The target is a fungal phosphoglycerate mutase family protein: MGWFDDSSDQAQAYEEVTQRPHEAKWSHELIGGAAAYEAAKAYEDHVAQNGHPDEHAQAKEILAGAIGFFVDREVETKGLDFIDREKAKRHAQQQAEEQLNNQYGDRW

The starting binder is a nanobody, numbered sequentially along its chain: QVQLVESGGGLVQAGGSLRLSCAASGFTLSIIEMHWYRQAPGKEREWVAAIYVSSGSTHYADSVKGRFTISRDNAKNTVYLQMNSLKPEDTAVYYCNVDVGRGHIIVDEYWGQGTQVTVSA

The predicted pose of the binder on its target:
């Protein structure tokens, strides 16, 4: 699991976004942190099933897909009319890529 | 009345530097996030940089990393974009964008009118 520990801002953001009653206009930083947390799990699930991607760009695309899925789902299911999905996704992608490089940067 | 006023644009030769400012006033809520965008003629507006007030985190588009620095002055509600090593492809109208609210709740978003940056070869 090791990308984000239980006390990290991302783990706390994930808990707040997914498990608590929701207000309509959460900040892009909060949504993005939660998405990065989920993307880390999705990446490790992909690796368990398929092995590591051959190219760094493929790894980034896996993260982007997981982030997009999480953000779009939370916006659509929770009625977040004013959330800028691109700002949230951008924040998440940069956090997730930093951790991807920390975990696996020497593979590419 | 809420206002965002960009300044610092102008004409500069390639390799030069400019510092853009965006002064925010008239807000009763806190600024939560601040962004710079740019739009070159005939192109869609693109994101350039962001600063998140609570964490202090900064992020940059790949095309400007290492050359541009976003910062803010807490006391003045002003965000800056220091642009170094400017290239002709940086020519655009630069827009300030702020999200305001309380804590992790965004209430409103505002755009400035833009400031022109022109980089000659």
């Amino acid at each position: 699991m090791g990308w984000f520990d239980d006390s990290s801002d991302q783990a706390q953001a994930y808990e707040e976004v997914t498990q608590r009653p929701h207000e309509a206009k959460w900040s892009h930083e909060l949504i993005g942190g939660a998405a990065a947390y989920e993307a880390a799990k999705a990446y490790e699930d992909h690796v368990a099933q398929n092995g590591h991607p051959d190219e760094h760009a493929q790894a980034k695309e896996i993260l982007a897909g997981a982030i997009g899925f999480f953000v779009d789902r939370e916006v659509e299911t929770k009625g977040l009319d004013f959330i800028d999905r691109e700002k949230a996704k951008r924040h998440a992608q940069q956090q997730a890529e930093e951790q991807l490089n920390n975990q696996y940067g020497d593979r590419w | 009345q809420v206002q965002l006023v960009e300044s610092g644009g102008g004409l500069v030769q390639a390799g030069g530097s400019l510092r853009l400012s965006c002064a925010a006033s008239g807000f009763t809520l806190s600024i939560i996030e601040m962004h710079w965008y740019r739009q070159a003629p005939g192109k869609e507006r693109e994101w350039v940089a962001a600063i998140y007030v609570s964490s202090g985190s900064t992020h940059y588009a790949d095309s400007v990393k290492g050359r541009f620095t976003i910062s803010r002055d807490n006391a003045k509600n002003t965000v800056y974009l220091q642009m170094n090593s400017l290239k002709p492809e940086d020519t655009a109208v630069y827009y300030c964008n702020v999200d305001v609210g309380r804590g992790h709740i965004i209430v409103d978003e505002y755009w400035g009118q833009g400031t022109q940056v022109t980089v000659s070869a």

All structures and effects here are computed predictions, with nothing measured in a lab.

## Variant 1: p.Ser55His

The predicted effect of p.Ser55His, in CDR2, is negative. The binder's Ser55 hydrogen-bonds to target Glu29, and with histidine the model cannot place the binder reliably. A bulky ring may not fit where the small hydroxyl does. The starting design remains the current lead.

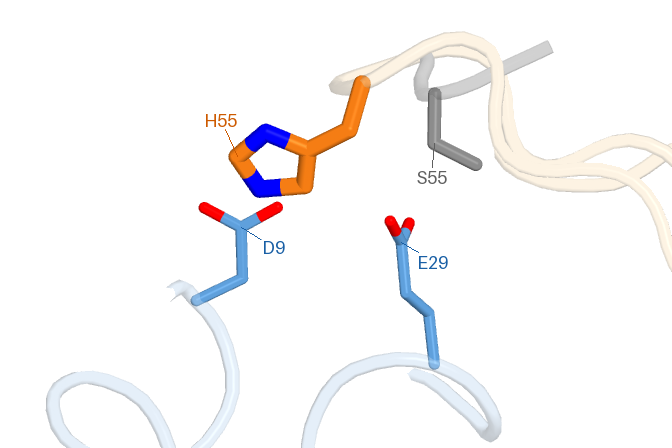
Binder mutation p.Ser55His, with the old side chain in gray, the new one in orange, and target Asp9 and Glu29 in blue. Throughout, dashed lines are the polar contacts of just the one model drawn; the discussion ignores those that don't recur across predictions.

## Variant 2: p.Asp99Lys

With p.Asp99Lys, in CDR3, predicted binding is reduced. Binder Asp99 forms a salt bridge with target Lys87, whereas the variant has no dependable modelled complex. Reversing the charge probably turns attraction into repulsion.

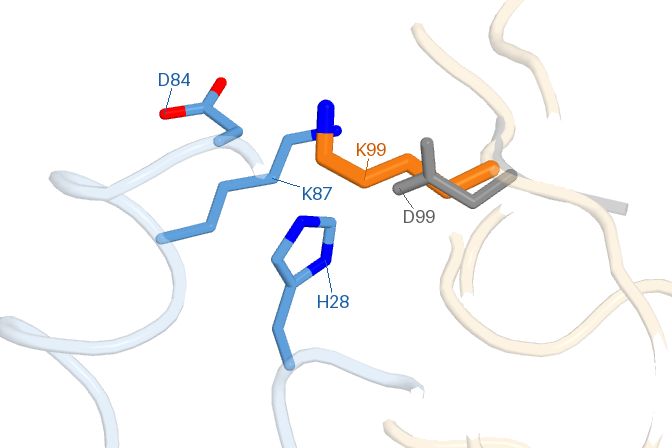
Mutation p.Asp99Lys laid onto the earlier pose, with target His28, Asp84 and Lys87.

## Variant 3: p.Asp99Ser

By the model, p.Asp99Ser makes the nanobody less likely to bind. Serine cannot form the salt bridge to target Lys87, and the binder's placement is uncertain. Since a neutral replacement also hurts, the carboxylate itself seems to matter.

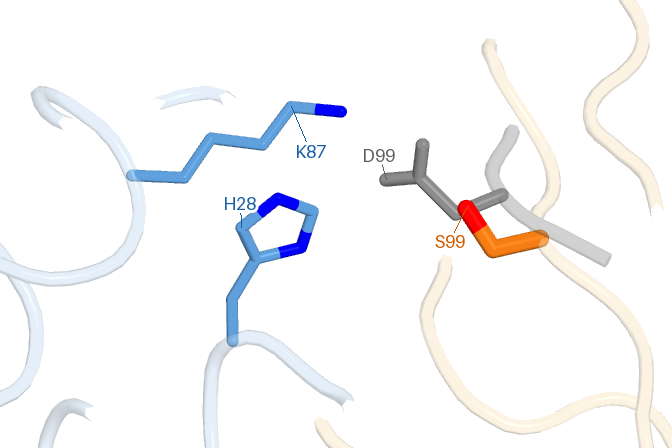
Mutation p.Asp99Ser beside target His28 and Lys87.

## Variant 4: p.His59Asp

The CDR2 mutation p.His59Asp improves predicted binding. Binder His59 rests against target His91 and Gln94 and hydrogen-bonds to both. Aspartate keeps the packing but bonds only to His91. A carboxylate may suit that histidine better, though the contacts alone do not explain the gain. This variant becomes the current lead.

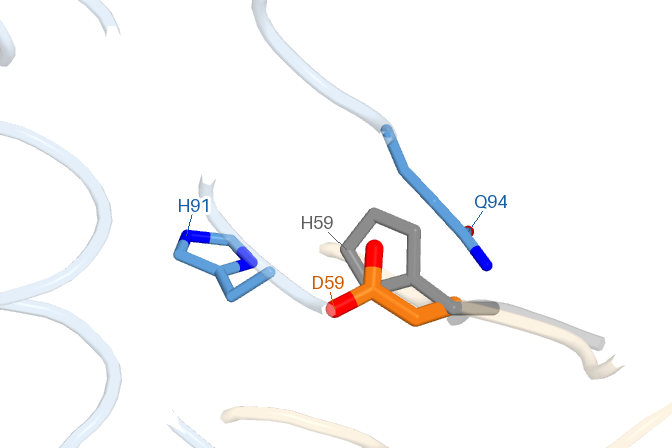
Mutation p.His59Asp with target His91 and Gln94.

## Variant 5: p.Asn97Thr

For p.Asn97Thr, in CDR3, the predicted effect is negative. The amide of binder Asn97 hydrogen-bonds to target Lys87; with threonine, no convincing arrangement emerges. The shorter, branched side chain, although polar, may fail to reach the lysine.

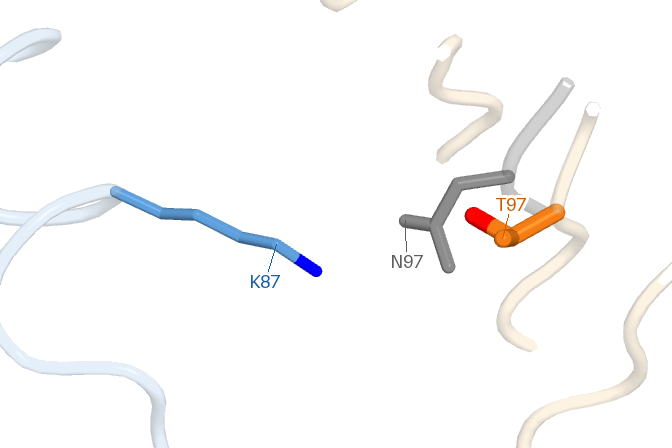
Mutation p.Asn97Thr near target Lys87.

## Variant 6: p.Glu109Lys

Predicted binding is greatly reduced by p.Glu109Lys. Binder Glu109, in CDR3, makes another salt bridge with target Lys87, and the variant cannot be positioned with confidence. A positive charge would plausibly repel that lysine and disturb the polar cluster around it.

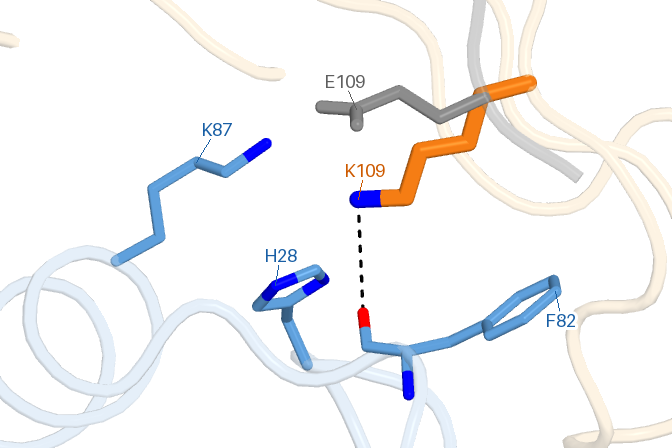
Mutation p.Glu109Lys with target His28, Phe82 and Lys87.

## Variant 7: p.His104Gly

The predicted effect of p.His104Gly, in CDR3, is strongly positive. Binder His104 lies against target Leu30 and shares a backbone hydrogen bond with target Ser27. Glycine only grazes target Lys25, Trp26 and Ser27, but its neighbours rearrange. Binder Ile105 moves from target Glu23 to Lys25, and binder Ile106 switches its backbone hydrogen bond from target Lys25 to Trp26.

Removing the ring may let CDR3 settle better along this target loop, so a residue can give up contacts while the design gains. The current lead now carries p.His59Asp + p.His104Gly.

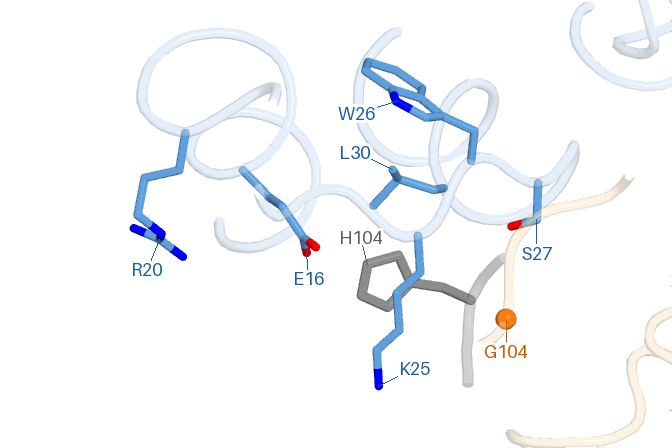
Mutation p.His104Gly with target residues including Lys25, Trp26, Ser27 and Leu30.

## Variant 8: p.Tyr52Leu

A nanobody with p.Tyr52Leu is far less likely to bind, by the model. Binder Tyr52, in CDR2, presses against target Glu29 and His91 and hydrogen-bonds to the latter. Leucine offers neither a flat ring nor a hydroxyl, which may be why the modelled complex becomes unreliable.

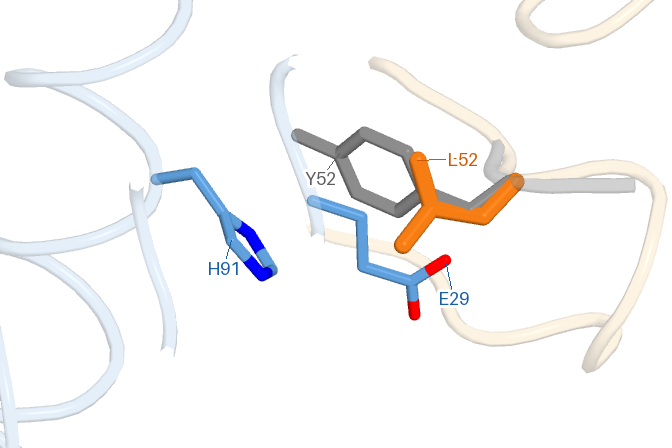
Mutation p.Tyr52Leu laid onto the earlier pose, with target Glu29 and His91.

## Variant 9: p.Glu33Gln

In CDR1, p.Glu33Gln has a strongly negative predicted effect. Binder Glu33 hydrogen-bonds to the backbone of target His28 and Glu29, and also bonds to and leans on the His28 side chain. Glutamine leaves the binding geometry unresolved. It is similar in size but loses the charge and swaps an acceptor oxygen for a donor group, suggesting that this site needs a full carboxylate.

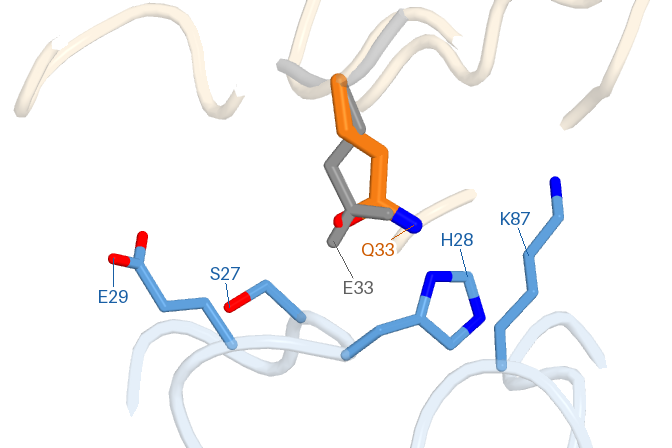
Mutation p.Glu33Gln laid onto the earlier pose, with target Ser27, His28, Glu29 and Lys87.

## Variant 10: p.Gly104Asn

Introducing p.Gly104Asn reduces predicted binding. Asparagine packs against target Lys25, where glycine only skims the target loop. The added contact brings no net benefit and does not explain the loss.

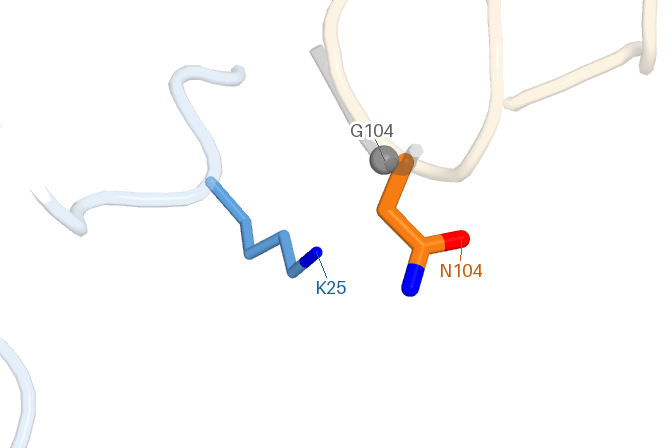
Mutation p.Gly104Asn beside target Lys25.

## Variant 11: p.Gly104Glu

Predicted binding is essentially unchanged by p.Gly104Glu. Like asparagine, glutamate rests on target Lys25, so glycine's tiny size is not strictly required. Attraction to the lysine might offset the cost of adding a side chain, although no salt bridge appears. The current lead keeps Gly104.

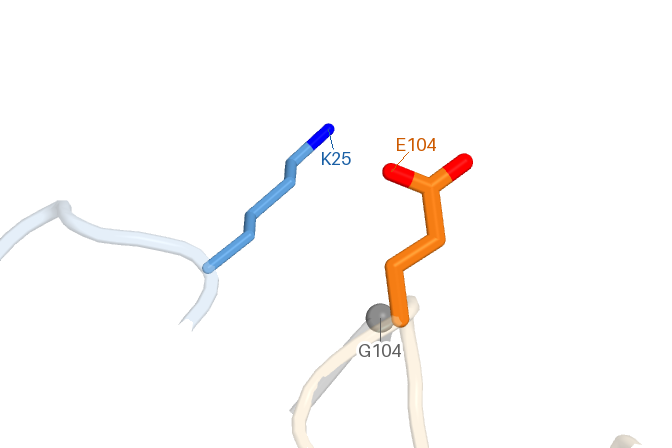
Mutation p.Gly104Glu beside target Lys25.

## Variant 12: p.Val107Ala

The CDR3 mutation p.Val107Ala has a negative predicted effect. Binder Val107 lightly brushes target Phe82. Alanine makes no consistent contact, and binder Ile105 now lies against that ring. Valine's extra bulk may help hold the loop in shape.

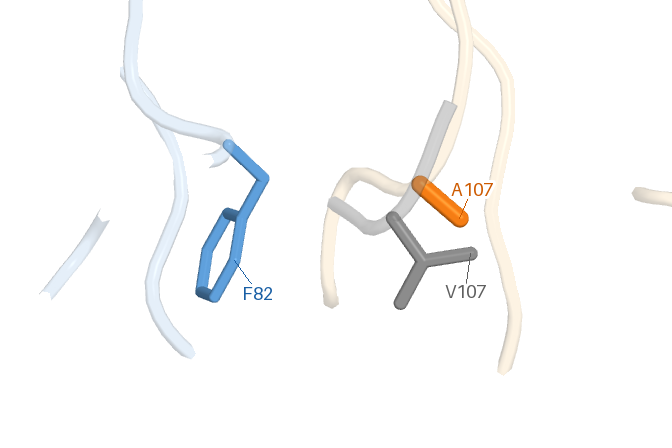
Mutation p.Val107Ala near target Phe82.

## Variant 13: p.Asp108Phe

By the model, p.Asp108Phe leaves the nanobody much less likely to bind. Binder Asp108 has only glancing contact with target Phe82, yet the variant finds no trustworthy placement. So faint a contact cannot explain this; a large hydrophobic ring might distort CDR3.

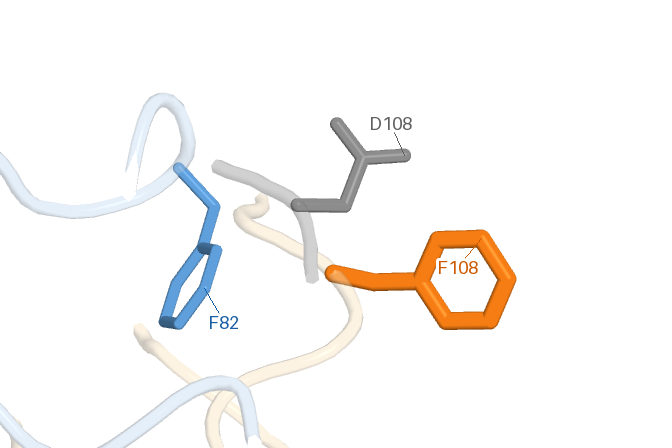
Mutation p.Asp108Phe near target Phe82.

## Variant 14: p.Ile105Tyr

With p.Ile105Tyr, predicted binding is reduced. Binder Ile105 sits against target Lys25, and tyrosine extends that contact to Trp26. The broader contact does not account for the decline, though the larger ring may fit less comfortably.

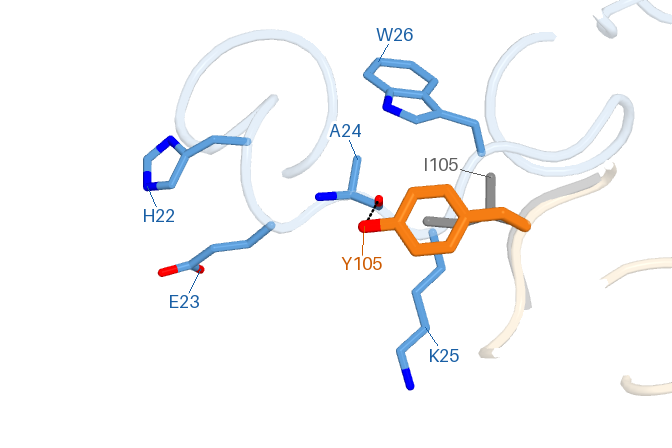
Mutation p.Ile105Tyr along the target stretch from His22 to Trp26.

## Variant 15: p.His35Asp

The predicted effect of p.His35Asp, in CDR1, is strongly negative. Binder His35 packs against target Lys87, and with aspartate the model is unsure how the proteins meet. An acid beside a lysine looks attractive, but this one may sacrifice packing and crowd negative charge near binder Asp99 and Glu109.

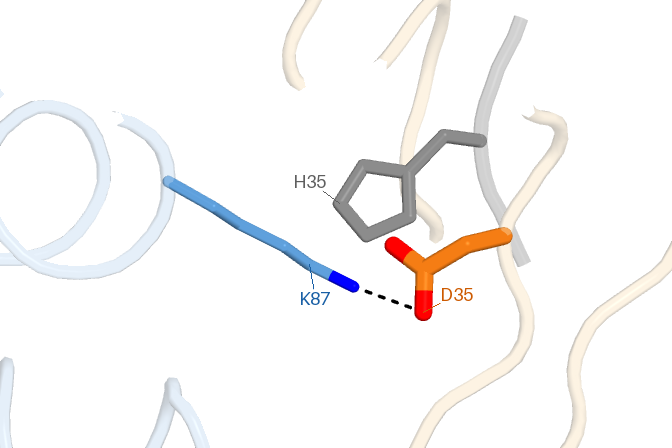
Mutation p.His35Asp with target Lys87.

## Variant 16: p.His35Tyr

With p.His35Tyr, the nanobody is more likely to bind, by the model. Tyrosine preserves the packing against target Lys87. Elsewhere, binder Asp99 gains a hydrogen bond to target His28, and binder Asp62 no longer sits close to the like-charged target Glu97. Taken with the aspartate result, this suggests that position 35 favors a ring. The mutation joins the current lead.

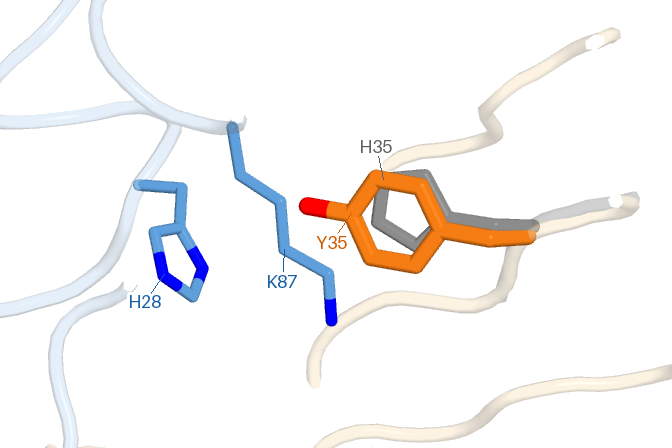
Mutation p.His35Tyr with target His28 and Lys87.

## Variant 17: p.Asn97Val

Predicted binding is sharply reduced by p.Asn97Val. Valine loses the hydrogen bond to target Lys87 and makes no lasting contact of its own. Hydrogen bonds from binder Tyr37 to target Arg90 and from binder Asp99 to target His28 also disappear, as does binder Ile106's packing against His28. As threonine also hurts, asparagine's reach and polarity probably help seat the wider interface.

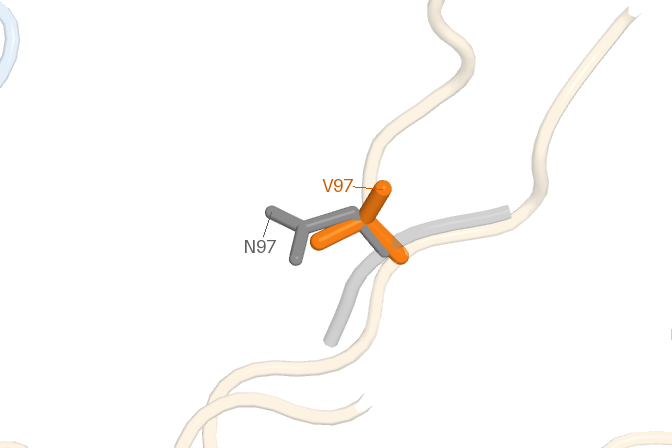
Mutation p.Asn97Val, with the old binder laid onto the new pose and no target residue near enough to draw.

## The resulting design

The best design carries p.His35Tyr + p.His59Asp + p.His104Gly. Its predicted binding is greatly improved over the start, and its interface is modelled with confidence.

Its sequence is: QVQLVESGGGLVQAGGSLRLSCAASGFTLSIIEMYWYRQAPGKEREWVAAIYVSSGSTDYADSVKGRFTISRDNAKNTVYLQMNSLKPEDTAVYYCNVDVGRGGIIVDEYWGQGTQVTVSA

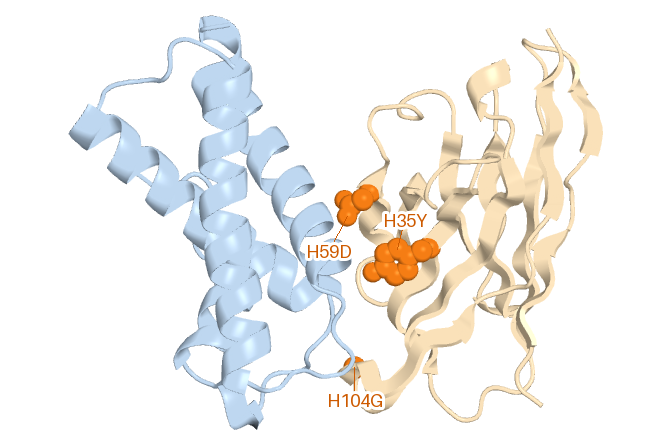
The whole final complex, with the target in pale blue, the binder in pale orange and the changed side chains as orange spheres.

## What this target wants

The predictions favor a binder that surrounds target Lys87 with acids at positions 99 and 109, an asparagine at 97 and a ring at 35, where tyrosine does best of those tried. Target His28 and Glu29 call for a carboxylate at binder position 33 and a small hydroxyl at 55. Target His91 is well served by binder Tyr52 and Asp59. The binder's framework residues Tyr37, Trp47, Tyr60 and Lys65 cover target Arg90 and Gln94, though no variant tests them.

Along the target loop from Lys25 to Ser27, the model favors glycine or glutamate at binder position 104 and isoleucine at 105, with binder Ile106 pairing through its backbone. Near target Phe82, it favors keeping binder Val107 and Asp108.

The predictions argue against positive charge near target Lys87, neutralizing binder Glu33 or Asp99, giving up the rings at binder positions 35 and 52, short branched side chains at 97, and bulky rings at 55, 104, 105 or 108.